Nanobody variants against the DNA-binding domain of ModE

The site considered here, on the DNA-binding domain of ModE from Pseudomonadota, is made mostly of glycine, aliphatic residues and small polar groups, with little charge and no aromatic rings. The chemical problem for a nanobody is to recognize a surface with so few distinctive side chains. All structures and binding effects described here were computed, and none was measured.

Target sequence: MKTSARNQLSGKVSAVHKGAVNDEIELEIASGVRIVATITAESTKRLGLAVGKEAVALIKASSVIVGVPDPDILLSARNQLAGTVSGIRIGAVNAEVSIGLAQGGEIVAIITNDSVTSLGLVQGGAAVAIFKASSVLLAARA

Starting nanobody: QVQLQESGGGLVQAGGSLRLSCAASGYLTDNAIMAWYRQAPGKEREFVAAINYAGRTQYADSVKGRFTISRDNAKNTVYLQMNSLKPEDTAVYYCAAQDIIDSYIYLYWGQGTQVTVSS

Modelled complex:
């Protein structure tokens, strides 16, 4: 699949939670790694999303917030994937930060160069990829 | 050109302490993050600890509570206080500095200092 989304994570639907207007879809990417997406009930039906269905999560790198682990702070974002910085590429204004997940896979974030400095991000250091369920698009074969 | 010089390595018995120092010569900006990495024989280099200019610290899980990174910005020197040392801490310890200047990333490495922890 070719999209401008830098994060394309394949997995299987592990849960579907029906709501009045929107459904919450859990997608298992790797053993113990799940991504939550909020999509319309119409989209759930059109994509045939049910437990066991294969799907791809699409997340724009600019929609990913990078944090460092802090056990004393709770966040409202449904997706908080802990990992290790696997790469940092500095651009003119923004940096690409790659976060390797413990069970495999990688999340790419685009953040400011100043954020790299203020968060103390270095290769091998801890980082958390944080993004809203509403920022996750799902794709599936028809 | 920035050069990093580690000192303070050596042989110590399990349960003991060592303090590593790393002095930077040359100019590092307020964007510089200083860090310690280590590499045991036959293992990949692994992250130990980092500290930014403002004093925000980060530690690998394997050293949390035992190691403390600190920094003297006036002397461009970073320290690693290593307490409760274990044989598993035996490695060459490398100082590193990551700086961002005018949209370029600069990564500097020291030569390394050996730490050996005997049982």
């Amino acid at each position: 699949m070719k999209t401008s989304a830098r994060n394309q994570l394949s997995g299987k639907v592990s849960a579907v939670h029906k709501g009045a207007v929107n459904d919450e879809i859990e997608l298992e990417i790797a053993s113990g790694v799940r991504i939550v997406a909020t999509i319309t009930a119409e989209s759930t039906k059109r994509l045939g999303l049910a437990v066991g269905k294969e799907a791809v999560a699409l997340i724009k790198a600019s929609s990913v917030i990078v944090g460092v682990p802090d056990p004393d702070i709770l966040l409202s974002a449904r997706n908080q994937l802990a990992g290790t910085v696997s790469g940092i590429r500095i651009g003119a204004v923004n940096a690409e930060v790659s976060i390797g997940l413990a069970q495999g896979g990688e999340i790419v974030a685009i953040i400011t160069n100043d954020s790299v400095t203020s968060l103390g991000l270095v290769q091998g250091g801890a980082a958390v990829a944080i993004f809203k369920a509403s920022s996750v698009l799902l794709a599936a074969r028809a | 050109q920035v050069q990093l010089q580690e000192s303070g390595g050596g042989l110590v018995q399990a349960g003991g302490s060592l303090r590593l120092s790393c002095a930077a010569s040359g100019y590092l900006t307020d964007n510089a993050i200083m860090a310690w990495y280590r590499q045991a024989p036959g293992k990949e280099r692994e992250f130990v600890a980092a500290i930014n200019y403002a004093g925000r610290t980060q530690y690998a899980d394997s050293v949390k509570g035992r190691f403390t990174i600190s920094r003297d910005n006036a002397k461009n020197t970073v320290y690693l206080q290593m307490n409760s040392l274990k044989p598993e801490d035996t490695a060459v310890y490398y100082c590193a500095a990551q700086d961002i200047i005018d949209s370029y990333i600069y990564l500097y490495w020291g030569q390394g200092t050996q730490v050996t922890v005997s049982s």

Residues are numbered sequentially along each chain, not by an antibody scheme. In the starting model, nanobody residues Tyr37, Asn52, Arg56, Gln58, Gln98 and Ser103 hydrogen-bonded to the target's backbone, while Ile33, Phe47, Ile100 and Ile105 supplied nonpolar contacts. Each mutant was built from and compared with the working design, meaning the best sequence up to that point.

The first mutant, Asn52Leu + Gln58Pro, altered CDR2. Asn52 had hydrogen-bonded to the backbone of target Thr117 and Ser118, and Gln58 had rested on target Gly125 and Ala126, bonding to the latter's backbone. The mutant ranked far worse. It could not be placed confidently on the target. Neither new side chain can form hydrogen bonds, and proline may also have distorted the strand, but the two effects could not be separated.

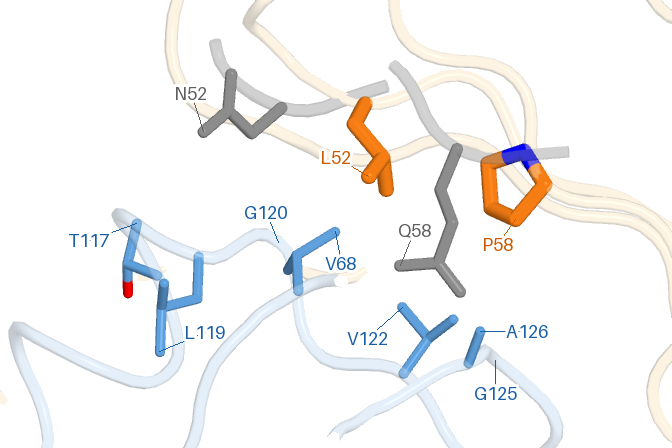
Asn52Leu + Gln58Pro near target Thr117, Gly125 and Ala126, with old side chains in gray, new ones in orange and target residues in blue. The close-ups each come from a single predicted structure, whose polar contacts are dashed; the text goes by what most predictions agree on, which may be fewer bonds.

Gln58Asn + Gln98Leu shortened the amide that reached target Ala126 and replaced a CDR3 glutamine that bonded to the backbone of target Leu121. Predicted binding was greatly reduced, and no reliable pose emerged. Leucine's inability to make the Leu121 bond was a plausible cause, although that change was never tested alone.

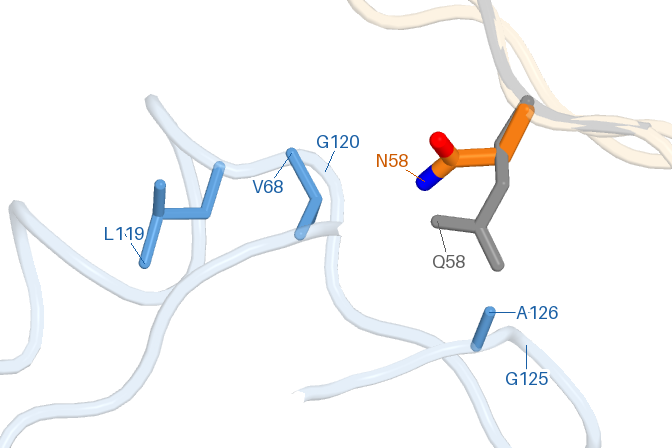
Gln58Asn beside target Gly125 and Ala126, with the mutant laid onto the earlier design's pose.

Ser103Arg put a long, charged side chain in CDR3, where serine had touched target Ala92 and bonded to its backbone. Predicted binding was essentially unchanged, and the serine was kept. Arginine lost the hydrogen bond but still lay against Ala92, which suggested that the bond was dispensable or that arginine's packing made up for it.

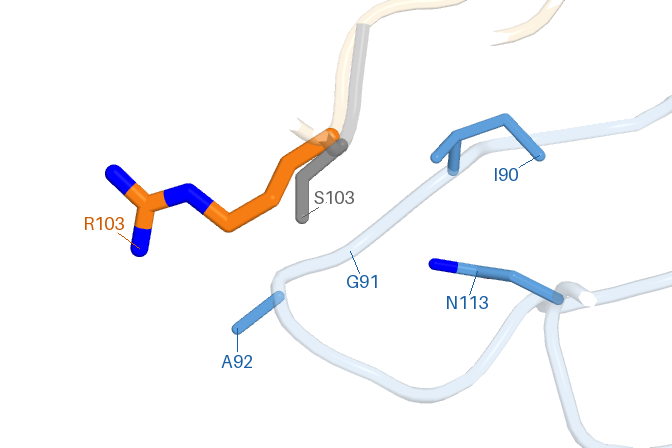
Ser103Arg with target Ile90, Gly91, Ala92 and Asn113.

In CDR1, Asn31Ile replaced an amide that leaned on target Thr117 with a branched hydrocarbon. The change was predicted to be harmful. The binding geometry became uncertain, so no new contacts could be assigned. A nonpolar group may have been a poor match for this polar part of the target helix.

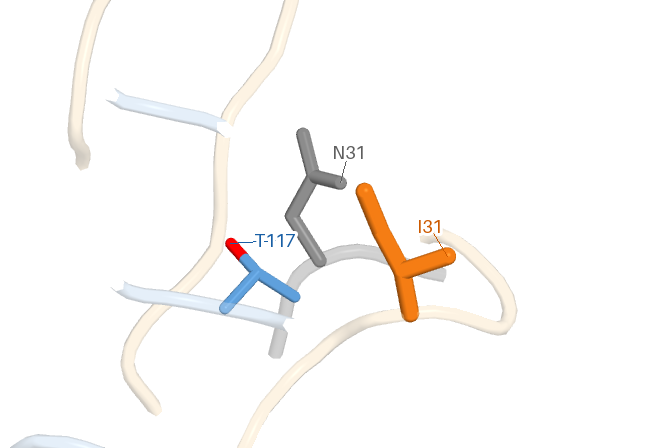
Asn31Ile next to target Thr117.

Asn31Asp + Ile33Leu made the neighbor of target Thr117 acidic and moved the branch point of the isoleucine that covered target Gly120 and Val122. The predicted effect was strongly negative, with no trustworthy model of the complex. Aspartate might have been repelled by nearby target Asp114, and leucine might have fitted less closely. Either could have accounted for the loss.

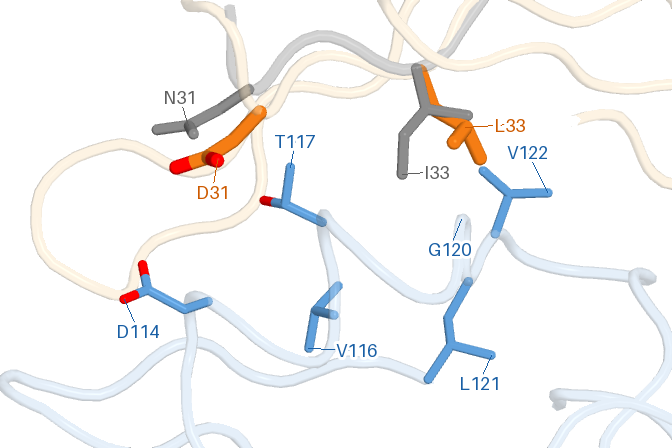
Asn31Asp + Ile33Leu laid onto the earlier design's pose, near target Asp114, Thr117, Gly120 and Val122.

Ile33Val removed a single carbon from the side chain lying over target Gly120 and Val122. This was expected to hurt binding severely. The mutant's position on the target was unresolved. Because glycine has no side chain to meet the binder halfway, the full reach of isoleucine may have been needed there.

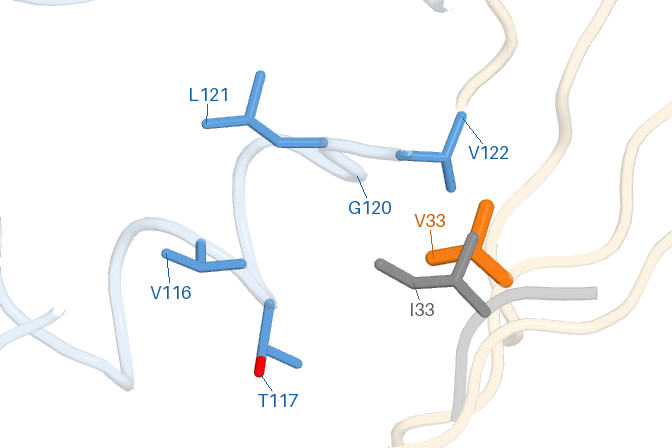
Ile33Val facing target Gly120, Leu121 and Val122.

Asn31His exchanged the amide against target Thr117 for a polar ring. It was predicted to be harmless but offered no clear gain, and it was not carried forward. Histidine retained the contact and added a hydrogen bond to Thr117. That bond perhaps did little more than replace the bonds both groups could already make with water.

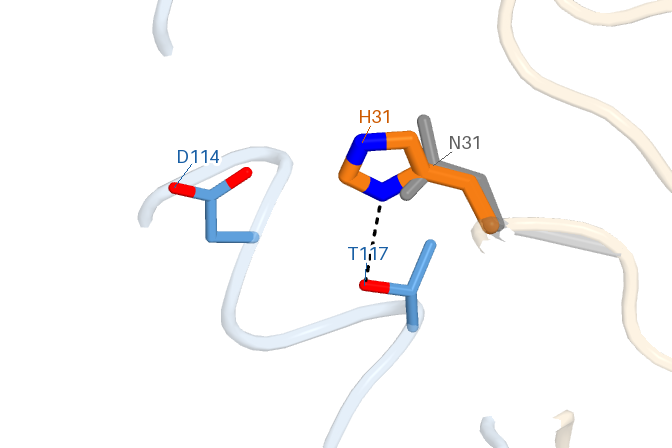
Asn31His with target Asp114 and Thr117.

Asn52Thr + Gln58Asn changed two CDR2 residues that bonded to the target's backbone, the first at Thr117 and Ser118 and the second at Ala126. The mutant ranked far better and became the working design. Asn58 preserved both the Ala126 bond and the packing on Gly125 and Ala126, whereas Thr52 lost the earlier bonds and only grazed the target from Thr117 to Gly120. These contacts did not explain so large a gain. The shorter Asn58 may have made its bond with less loss of flexibility, and threonine may have suited the local strand, but neither change could be credited alone.

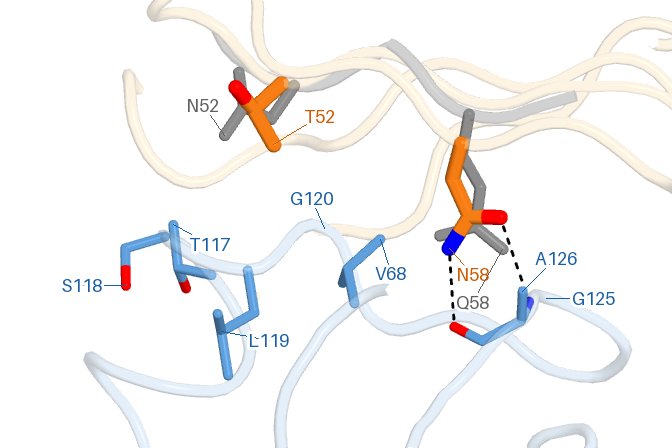
Asn52Thr + Gln58Asn alongside target Thr117 to Gly120, Gly125 and Ala126.

Ile33Tyr + Gln98Tyr introduced two aromatic rings around target Val122. Ile33 had touched that valine and Gly120, while Gln98 bonded to the Leu121 backbone and now also contacted Val122. Predicted binding was sharply reduced, and the complex could not be modelled with confidence. The rings were probably too bulky for this close approach, though the share of each was unknown.

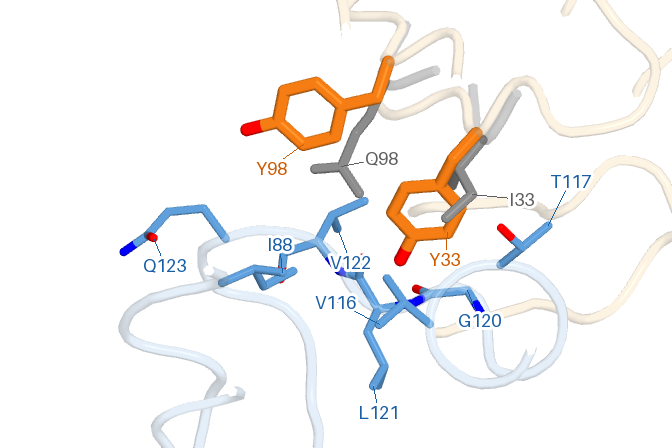
Ile33Tyr + Gln98Tyr superimposed on the earlier design's pose, near target Gly120, Leu121, Val122 and Gln123.

Asn58Thr replaced the recently adopted amide, which lay on target Gly125 and Ala126 and bonded to the Ala126 backbone. The change was predicted to be very harmful and left no dependable pose. Threonine is also polar, but its hydroxyl sits closer to the main chain and may have failed to span a gap that both glutamine and asparagine had bridged.

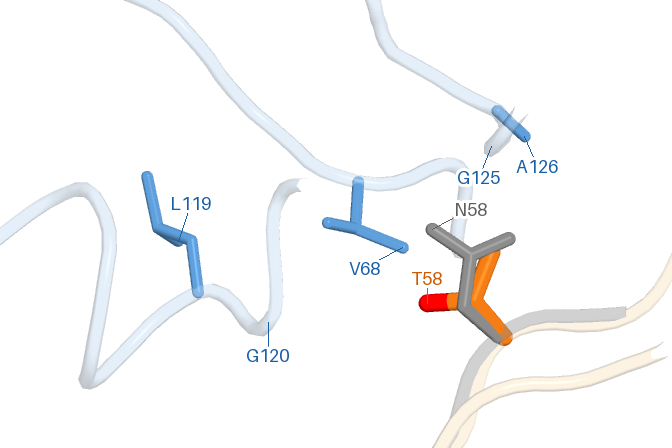
Asn58Thr by target Gly125 and Ala126, with the mutant placed in the earlier design's pose.

Ser103Gln substituted a longer, neutral side chain for the serine that contacted target Ala92 and bonded to its backbone. This mutant ranked worse. Glutamine merely brushed target Ile90, Gly91 and Ala92. Arginine had given up the same bond without penalty in the starting design, so the additional loss of packing on Ala92 may have made the difference.

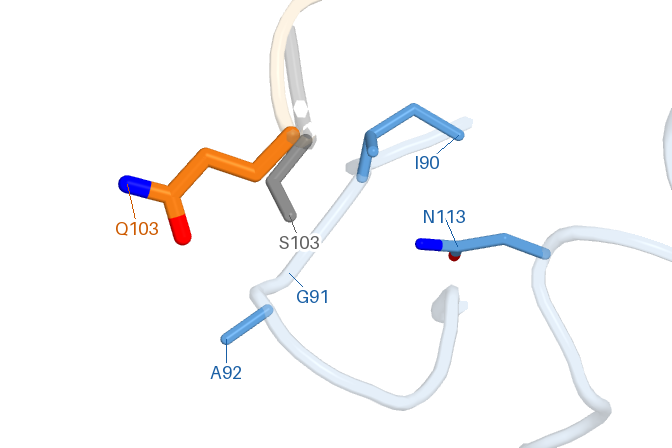
Ser103Gln near target Ile90, Gly91 and Ala92.

Asn31Lys placed a flexible, positively charged side chain where asparagine had rested on target Thr117. Predicted binding was improved, and Lys31 joined Thr52 and Asn58 in the working design. Lysine kept the Thr117 contact and formed a salt bridge with target Asp114. Charge pairing was the likely benefit, consistent with the lack of gain from histidine, which is mostly uncharged at neutral pH, and with the losses in the isoleucine and aspartate mutants.

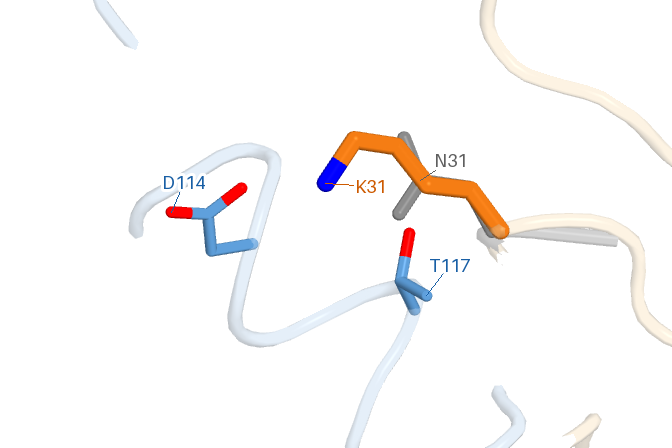
Asn31Lys beside target Asp114 and Thr117.

Ala50Asn enlarged a CDR2 residue that made only glancing contact with target Val122. The predicted effect was large and negative, and the mutant had no well-defined placement on the target. The alanine probably occupied a tight space, where an amide would crowd its neighbors or be buried without a hydrogen-bonding partner. A light contact need not mean that there is room to grow.

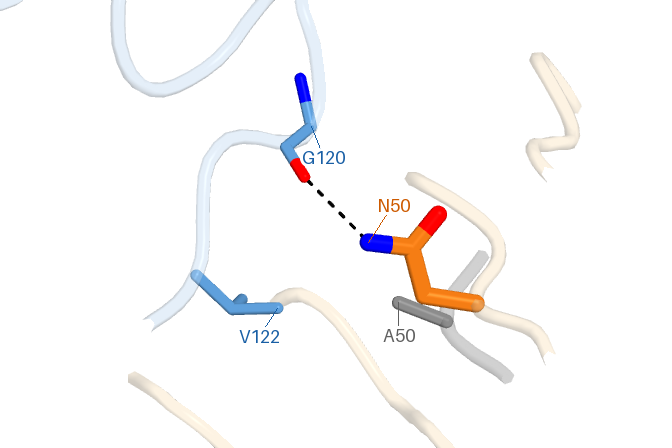
Ala50Asn with target Gly120 and Val122.

Lys31Thr + Ile100Leu replaced the lysine that engaged target Asp114 and Thr117, along with a CDR3 isoleucine that spanned target Ile90 and Val116. Together the changes were expected to hurt. Thr31 still touched Thr117 but made no salt bridge, and Leu100 reached Ile90 but no longer Val116. Both losses could have contributed.

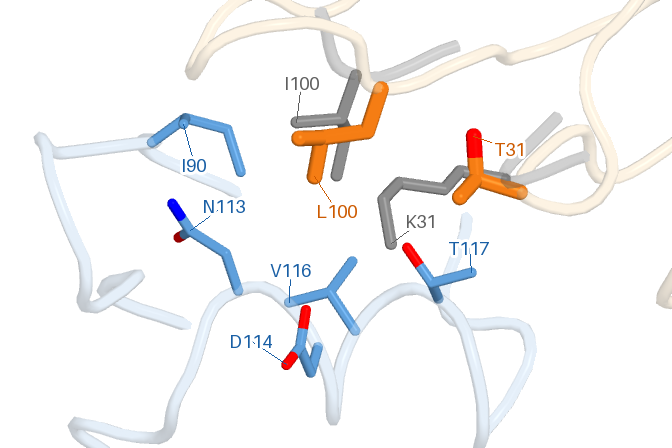
Lys31Thr + Ile100Leu among target Ile90, Asp114, Val116 and Thr117.

Thr52Asn + Ser103Phe restored the original CDR2 asparagine and added an aromatic ring to CDR3. In the working design both old residues only skimmed the target, Thr52 along Thr117 to Gly120 and Ser103 near Ile90 to Ala92 and Asn113. The mutant ranked worse. Yet Asn52 regained its backbone bonds to Thr117 and Ser118, Phe103 lay against Ala92, and nanobody Tyr53 gained contact with Thr117 and Ser118. The added contacts did not account for the result, and they showed that a fuller interface does not always rank better.

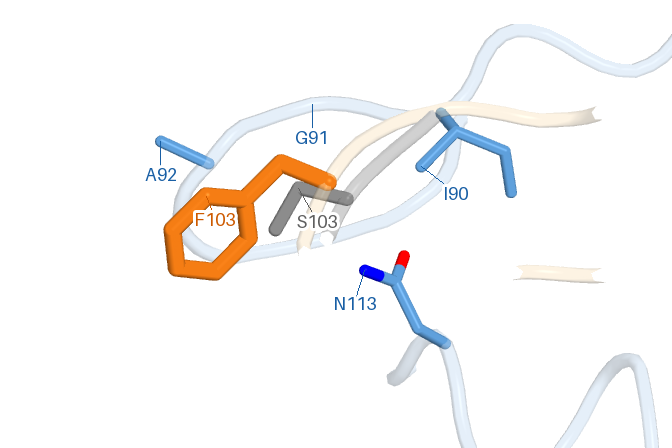
Ser103Phe with target Ile90, Gly91, Ala92 and Asn113.

The best design overall carried Asn31Lys + Asn52Thr + Gln58Asn. It ranked far better than the starting nanobody, and its interface was predicted with moderate confidence.

Final nanobody: QVQLQESGGGLVQAGGSLRLSCAASGYLTDKAIMAWYRQAPGKEREFVAAITYAGRTNYADSVKGRFTISRDNAKNTVYLQMNSLKPEDTAVYYCAAQDIIDSYIYLYWGQGTQVTVSS

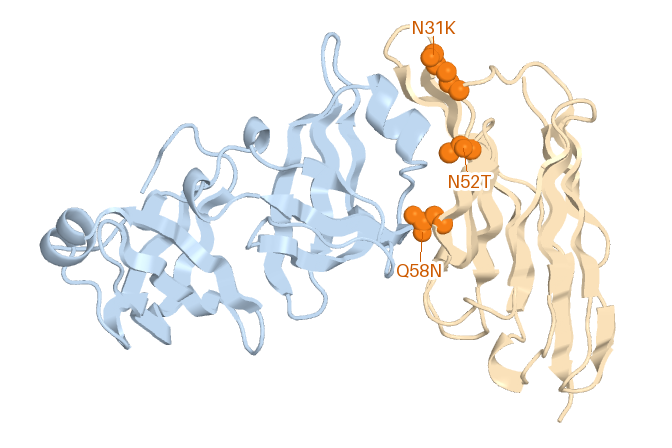
The whole final complex, with the target in pale blue, the nanobody in pale orange and side chains that differ from the start as orange spheres.

Taken together, the predictions favored a binder that met the target's exposed backbone with polar side chains of suitable reach. In the final model, nanobody Arg56 bonded to the main chain of target Ser118, Gln98 to Leu121, Tyr37 to Gln123 and Asn58 to Ala126. Position 58 appeared to need an amide, and the best-ranked combination was Asn58 with Thr52. Nonpolar contacts completed the fit: nanobody Ile33 covered target Gly120 and Val122, framework Phe47 covered Val122, Gly124 and Gly125, Ile100 spanned Ile90 and Val116, and Ile105 touched Ile90. Tyr37, Phe47, Arg56 and Ile105 were never varied, so their roles rested on modelled contacts alone. At position 31 the preferred residue was lysine, within reach of target Asp114.

The predictions argued against shortening nanobody Ile33, enlarging Ala50 to an amide, or using isoleucine at 31, threonine at 58 or glutamine at 103, where nothing tried outranked serine. Leucine or tyrosine at 33 or 98, leucine at 52 or 100, proline at 58 and aspartate at 31 were also disfavored, though only as parts of double mutants. Overall, close fit around target Val122, hydrogen bonds to the neighboring backbone and one complementary charge were favored over added bulk.